A nanobody against a GIY-YIG domain-containing protein

The site on this GIY-YIG domain-containing protein poses a mixed chemical problem. Aromatic and aliphatic side chains lie near exposed strand backbone, hydroxyls and charges of both signs, and a binder must cover this surface while making up for the water it displaces.

Target sequence: MDTHYVYILTNKSHTVLYVGRSKQLKQRLIQHKNNSTSTFTGKYNVHKLVYFETTKYVNNSIKRERQIKKWKREWKINLINGLNPDWKDLSEYI

Starting nanobody: EVQLVESGGGLVQPGGSLRLSCAASGFLLGFYAMSWVRQAPGKGLEWIGTIRPGGSINYNPSLKSLVTISRDNSKNTLYLQMNSLRAEDTATYYCAADLDLYAPPSSLDYDYWGQGTTVTVSS

Computed backbone of the complex, before any changes:
Amino acid sequence: MDTHYVYILTNKSHTVLYVGRSKQLKQRLIQHKNNSTSTFTGKYNVHKLVYFETTKYVNNSIKRERQIKKWKREWKINLINGLNPDWKDLSEYI
Amino acid sequence: EVQLVESGGGLVQPGGSLRLSCAASGFLLGFYAMSWVRQAPGKGLEWIGTIRPGGSINYNPSLKSLVTISRDNSKNTLYLQMNSLRAEDTATYYCAADLDLYAPPSSLDYDYWGQGTTVTVSS
């Protein structure tokens, strides 16, 4: 069974939001932390998983990632607040 | 170690009401499509309804007047309220989680299932 994630990461102060997608989100989060200077998320310490969605079909994840990336910041924050109002790091749940 | 545990089943008189619970561990159920399904003795699986992360709910049209699905994300628990119960509502009731938010809810192709809780409607 393939699981495709669309997710939002933030930094410690919650000032930066990064939208991504991955087939292996747990591995991807480890890469974000370990490659601190070679990627946007590493360079700016954007490692905290605060939102995710899953689907079994890659095309749904591609469409959803593109959609969320186009949203203004307020809409992304509303999405996070709807399911994770305390902005907990969700990485232990994946 | 994803786990779903249903509870609240038992014996109830016709016309009675019952609330079932489904406690989730190992994942946050509010992030997934969560469904209730039942199986009467000697019968196939019957989809009851599905609640999605945004809070929208779809019900089996034949059961819509009898049931209400809700959840409490702070307790990581899904609920099924059943009213005006009849003998034909006797069944094992399951909760289930689907990792695919875009799949039709009535497909019954769920990734995680609970063990079920038995409801018997009898005078």

Every structure and every statement about binding here comes from computation, not measurement. Residues are numbered sequentially along each chain, without an antibody numbering scheme.

At the start, the binder's CDR1 meets target Y51, F52, T54, L83, L90 and Y93, CDR2 touches L83, and CDR3 runs along target E53 to Y57 and reaches N60. Each mutant carries one replacement in the binder and is compared with the working design, the best sequence up to that point.

The D100K mutant ranks far worse than the start. In CDR3, D100 hydrogen-bonds to target T55 and lies against T55, K56 and Y57, whereas the lysine version cannot be placed reliably on the target. A positive charge beside target K56 is a plausible cause.

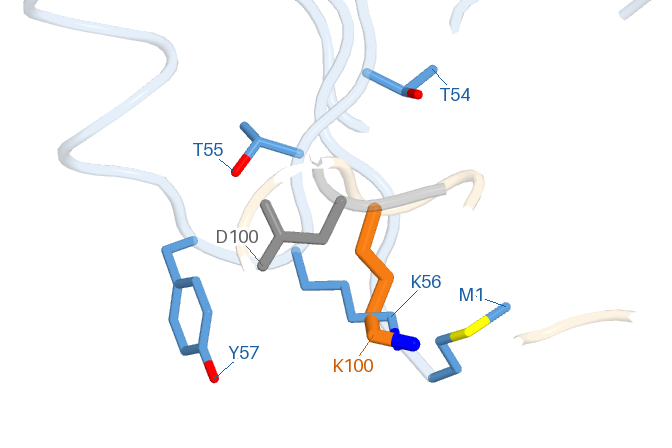
D100K, overlaid on the earlier design's pose, with the old side chain gray, the new one orange and target residues including T55, K56 and Y57 blue. Throughout, dashed lines are the polar contacts of just the one model drawn; the text goes by what most predictions agree on, which may be fewer bonds.

With L99S, also in CDR3, predicted affinity decreases sharply. L99 uses its backbone to hydrogen-bond with target T54 and the main chain of T55, and the mutant has no dependable binding geometry. Serine retains those backbone groups, so the loss may reflect a loop less well supported by a small polar side chain.

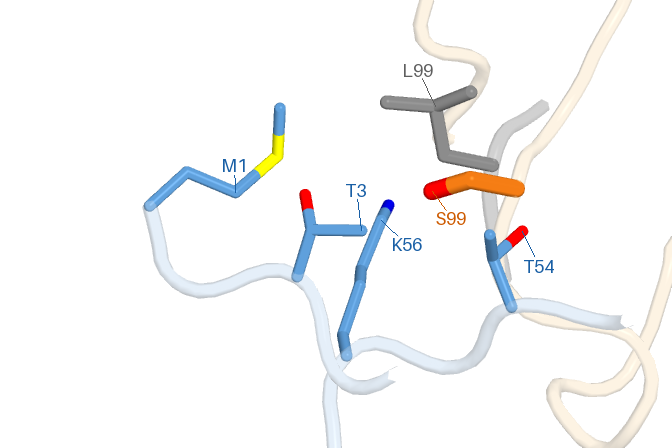
L99S beside target T3, T54 and K56.

Y102F underperforms badly in silico. The CDR3 tyrosine rests on target T55 and N60, and without its hydroxyl the modelled complex becomes uncertain. Phenylalanine keeps the ring, so these packing contacts alone do not explain the loss.

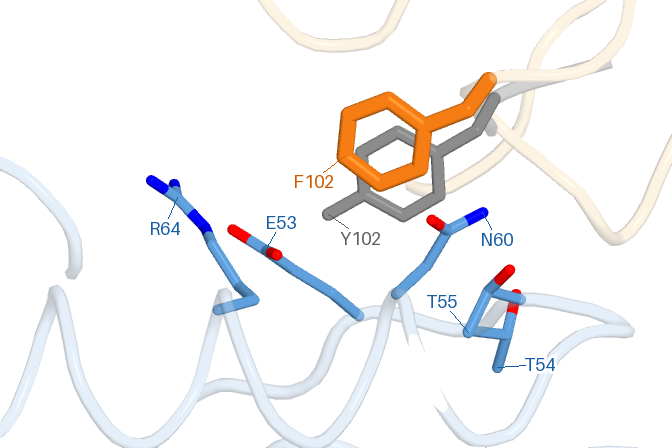
Y102F with target E53, T55, N60 and R64.

The neighboring replacement L101T ranks worse. L101 lies against target E53 and pairs its backbone with that of T54, while the threonine mutant finds no convincing placement. A shorter, more polar side chain may cover this part of the strand less well.

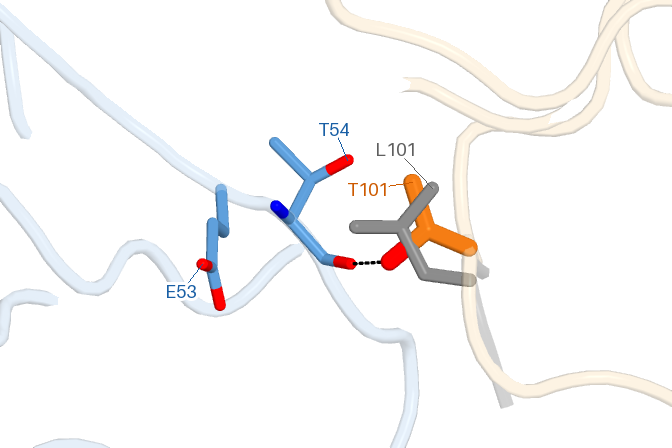
L101T next to target E53 and T54.

L101I ranks better and becomes the working design. Isoleucine keeps both the contact with target E53 and the main-chain hydrogen bond to T54, so no new partner at this position accounts for the gain. Like threonine, it branches at the beta carbon, which favors an extended backbone. The comparison suggests that branching helps here provided the hydrophobic bulk is kept.

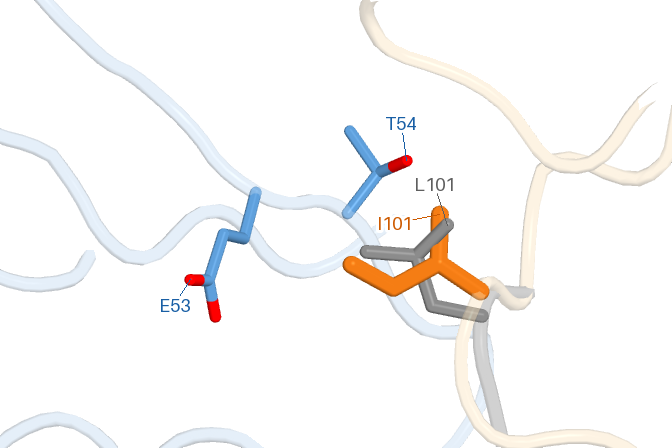
L101I next to target E53 and T54.

Predicted affinity decreases with D100N. Asparagine preserves the hydrogen bond to target T55 and the packing along T55, K56 and Y57. Binder L99 even gains a main-chain bond to target T55, and binder Y102 reaches target R64. Since the shape hardly changes, the likely cost is the missing negative charge near target K56.

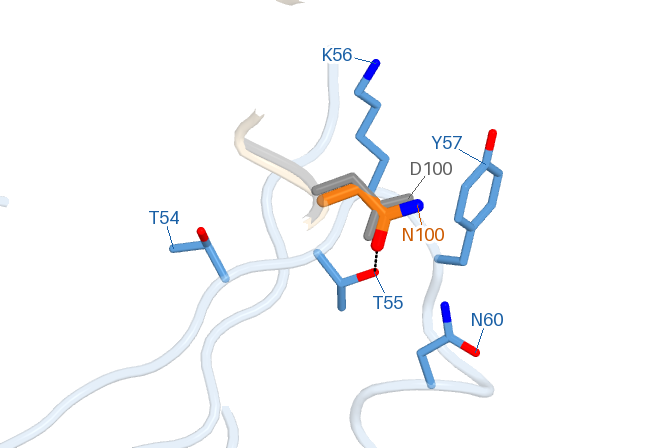
D100N among target T55, K56, Y57 and N60.

D98Y, in CDR3, underperforms the working design in silico. The aspartate forms a salt bridge with target K56, but tyrosine makes no lasting contact. A hydrogen bond from binder Y102 to target E53, present in the working design, also disappears. The charge pair may therefore help to position the loop as well as attract the target.

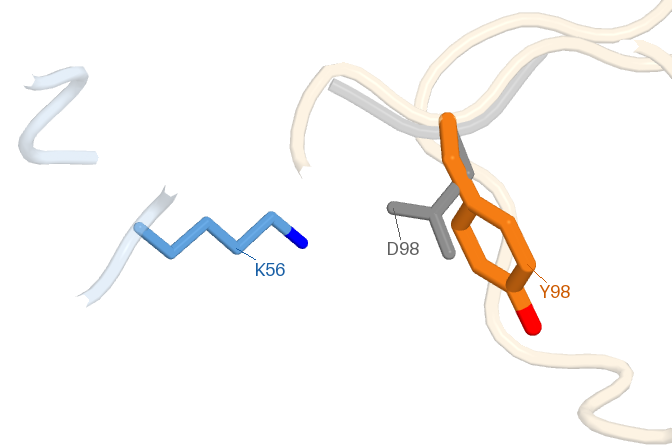
D98Y and target K56.

The D100Y mutant ranks far worse. Aspartate's hydrogen bond to target T55 and its fit against T55 to Y57 give way to an ill-defined complex. Tyrosine removes the charge, as asparagine does, and its bulky ring could account for the heavier penalty.

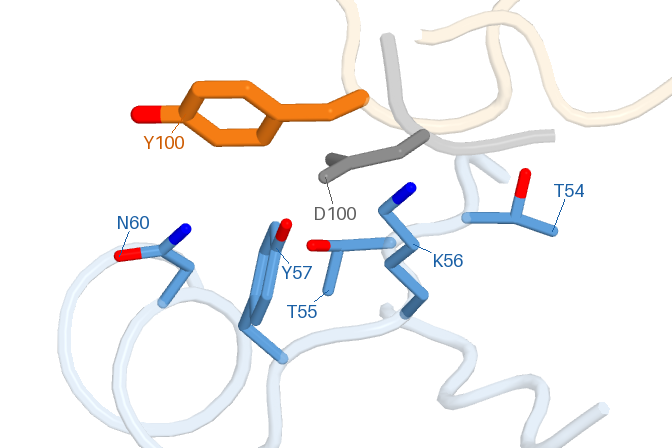
D100Y with target T55, K56, Y57 and N60.

In CDR1, F31S brings a large decrease in predicted affinity. F31 sits among target Y51, F52, L83 and L90, a hydrophobic patch assembled from strand, helix and loop. With serine, the nanobody has no trustworthy position on the target, presumably because so small and polar a residue cannot cover that patch.

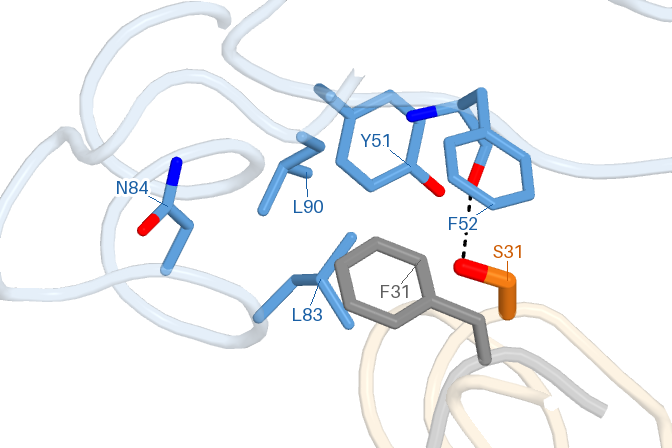
F31S among target Y51, F52, L83 and L90.

D100E outperforms the working design in silico and is carried forward with L101I. Glutamate keeps the hydrogen bond to target T55 and the packing on T55, K56 and Y57, and adds a hydrogen bond to the backbone of K56. Binder Y102 also comes against target R64. The extra methylene appears to give the same negative charge a better reach.

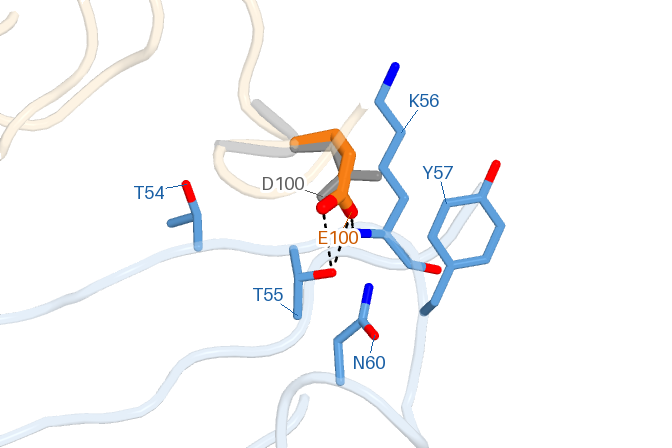
D100E alongside target T55, K56, Y57 and N60.

L28Y, in CDR1, ranks far worse than this new working design. Leucine rests against target Y93, whereas tyrosine only grazes target L83. The interface also rearranges: binder F31 trades target Y51 for Y93, binder Y32 leaves target F52, and binder I101 loses its main-chain bond to target T54. New hydrogen bonds from binder G54 to target Y51 and from binder R71 to the backbone of target G82 do not compensate. The larger ring seems to push the nanobody out of register.

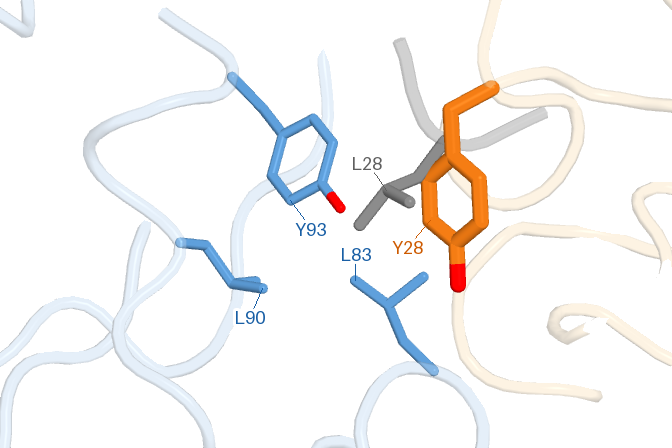
L28Y near target L83, L90 and Y93.

Predicted affinity falls steeply with L28M. Where leucine has a defined contact with target Y93, the methionine mutant yields no reliable arrangement. Methionine is hydrophobic too, so both replacements point to a preference for leucine's compact, branched shape, although the contact alone hardly explains so large an effect.

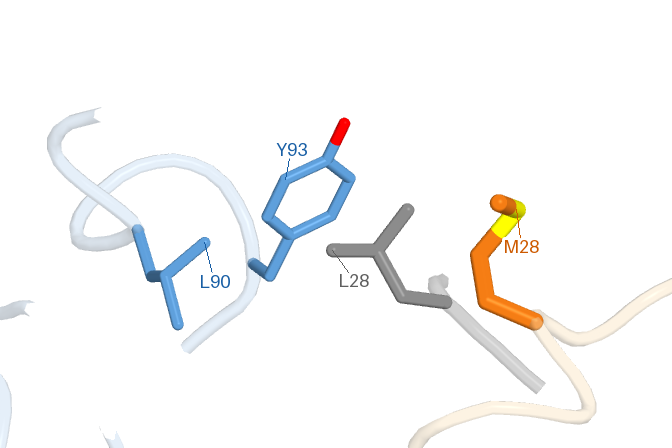
L28M near target L90 and Y93.

P53V, in CDR2, ranks about the same, and the working design keeps its proline. P53 now only brushes target L83, and valine packs against it more fully. That closer contact brings no clear benefit, suggesting that this position contributes little with either residue.

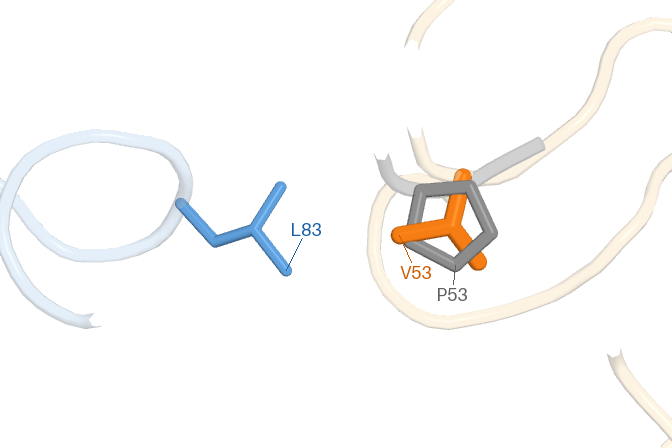
P53V and target L83.

F31L underperforms by a wide margin in silico. The phenyl ring's contacts with target Y51, F52, L83 and L90 are exchanged for an uncertain binding mode. Since leucine and serine both fare poorly, the patch probably calls for the size and flat face of a ring as well as hydrophobicity.

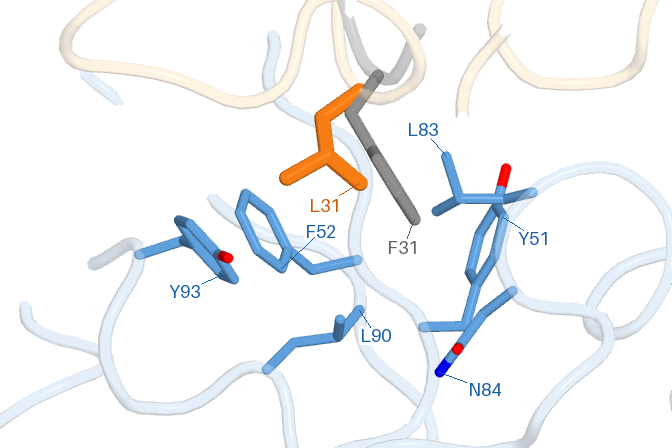
F31L with target Y51, F52, L83, L90 and Y93.

At the adjacent CDR1 position, Y32W ranks worse. Tyrosine lies against target F52 and T54, but tryptophan retains only a glancing contact with T54. Binder L99 gains packing on target T54, and binder E100 a hydrogen bond to target N60, without making up the difference. The indole may be too broad for the space that tyrosine occupies.

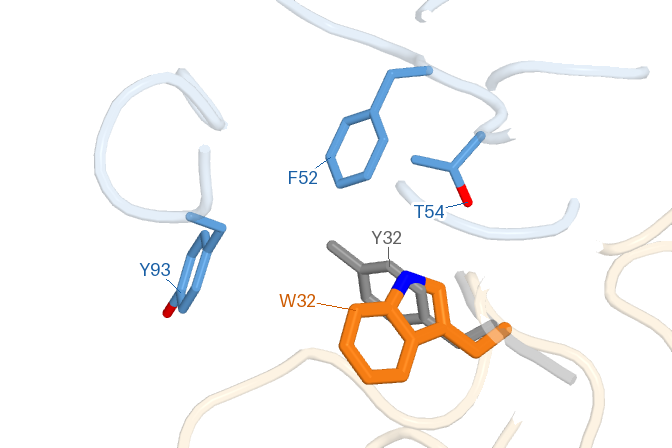
Y32W beside target F52, T54 and Y93.

With L99V, predicted affinity increases, and valine joins I101 and E100 in the working design. Before the replacement, L99 offers only a backbone hydrogen bond to target T54. Valine keeps it, pairs with the backbone of target T55, and packs against target T3 and K56. Binder E100 also gains a hydrogen bond to target N60. Unlike serine, valine is nonpolar and beta-branched, and may hold the loop in an extended shape that suits the target strand.

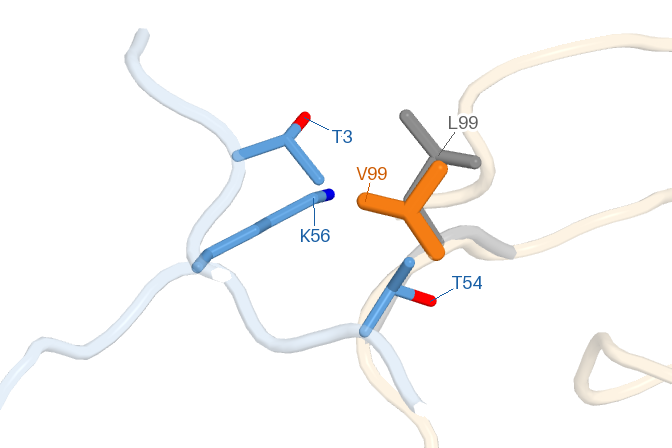
L99V beside target T3, T54 and K56.

Y102F, now made in this altered CDR3, ranks far worse. Here the tyrosine hydrogen-bonds to target E53 and packs against T55, N60 and R64, while phenylalanine holds no persistent contact. The bonds from binder E100 to target N60 and from binder I101 to the backbone of target T54 are lost as well. The hydroxyl appears to anchor the ring and its neighbors, which would also fit the large loss in the starting design.

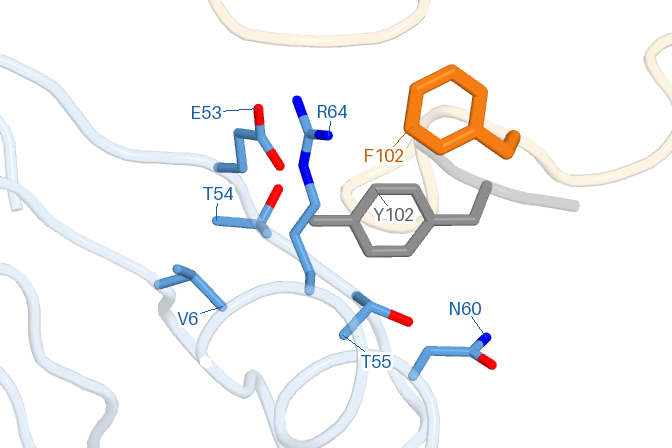
Y102F with target E53, T54, T55, N60 and R64.

The best design of the series combines L99V, D100E and L101I, and its predicted affinity is far higher than that of the start, with a confidently modelled interface.

Final nanobody: EVQLVESGGGLVQPGGSLRLSCAASGFLLGFYAMSWVRQAPGKGLEWIGTIRPGGSINYNPSLKSLVTISRDNSKNTLYLQMNSLRAEDTATYYCAADVEIYAPPSSLDYDYWGQGTTVTVSS

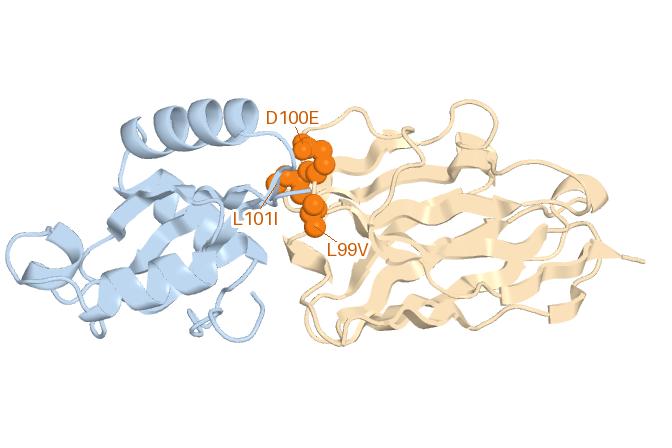
The whole final complex, with the target pale blue, the binder pale orange and the side chains of V99, E100 and I101 as orange spheres.

The predictions favor a binder that lays CDR3 along the target strand, pairing with the backbone of T54 and T55. Nonpolar, beta-branched side chains suit this segment, with valine at binder position 99 and isoleucine at 101. Around target K56 they favor acids: binder D98 forms a salt bridge, as does the unvaried D111, and glutamate at 100 reaches the target's K56 backbone, T55 and N60. Binder position 102 does best with tyrosine, which hydrogen-bonds to target E53.

In CDR1, the predictions favor a close match of shape, with binder F31 on the hydrophobic patch, L28 against target Y93, and Y32 over target F52 and T54. Binder position 53 accepts proline or valine. The changes they disfavor are losing the negative charge at 98 or 100, placing small polar residues at 31, 99 or 101, removing the ring at 31 or the hydroxyl at 102, and putting longer or bulkier side chains at 28 or 32.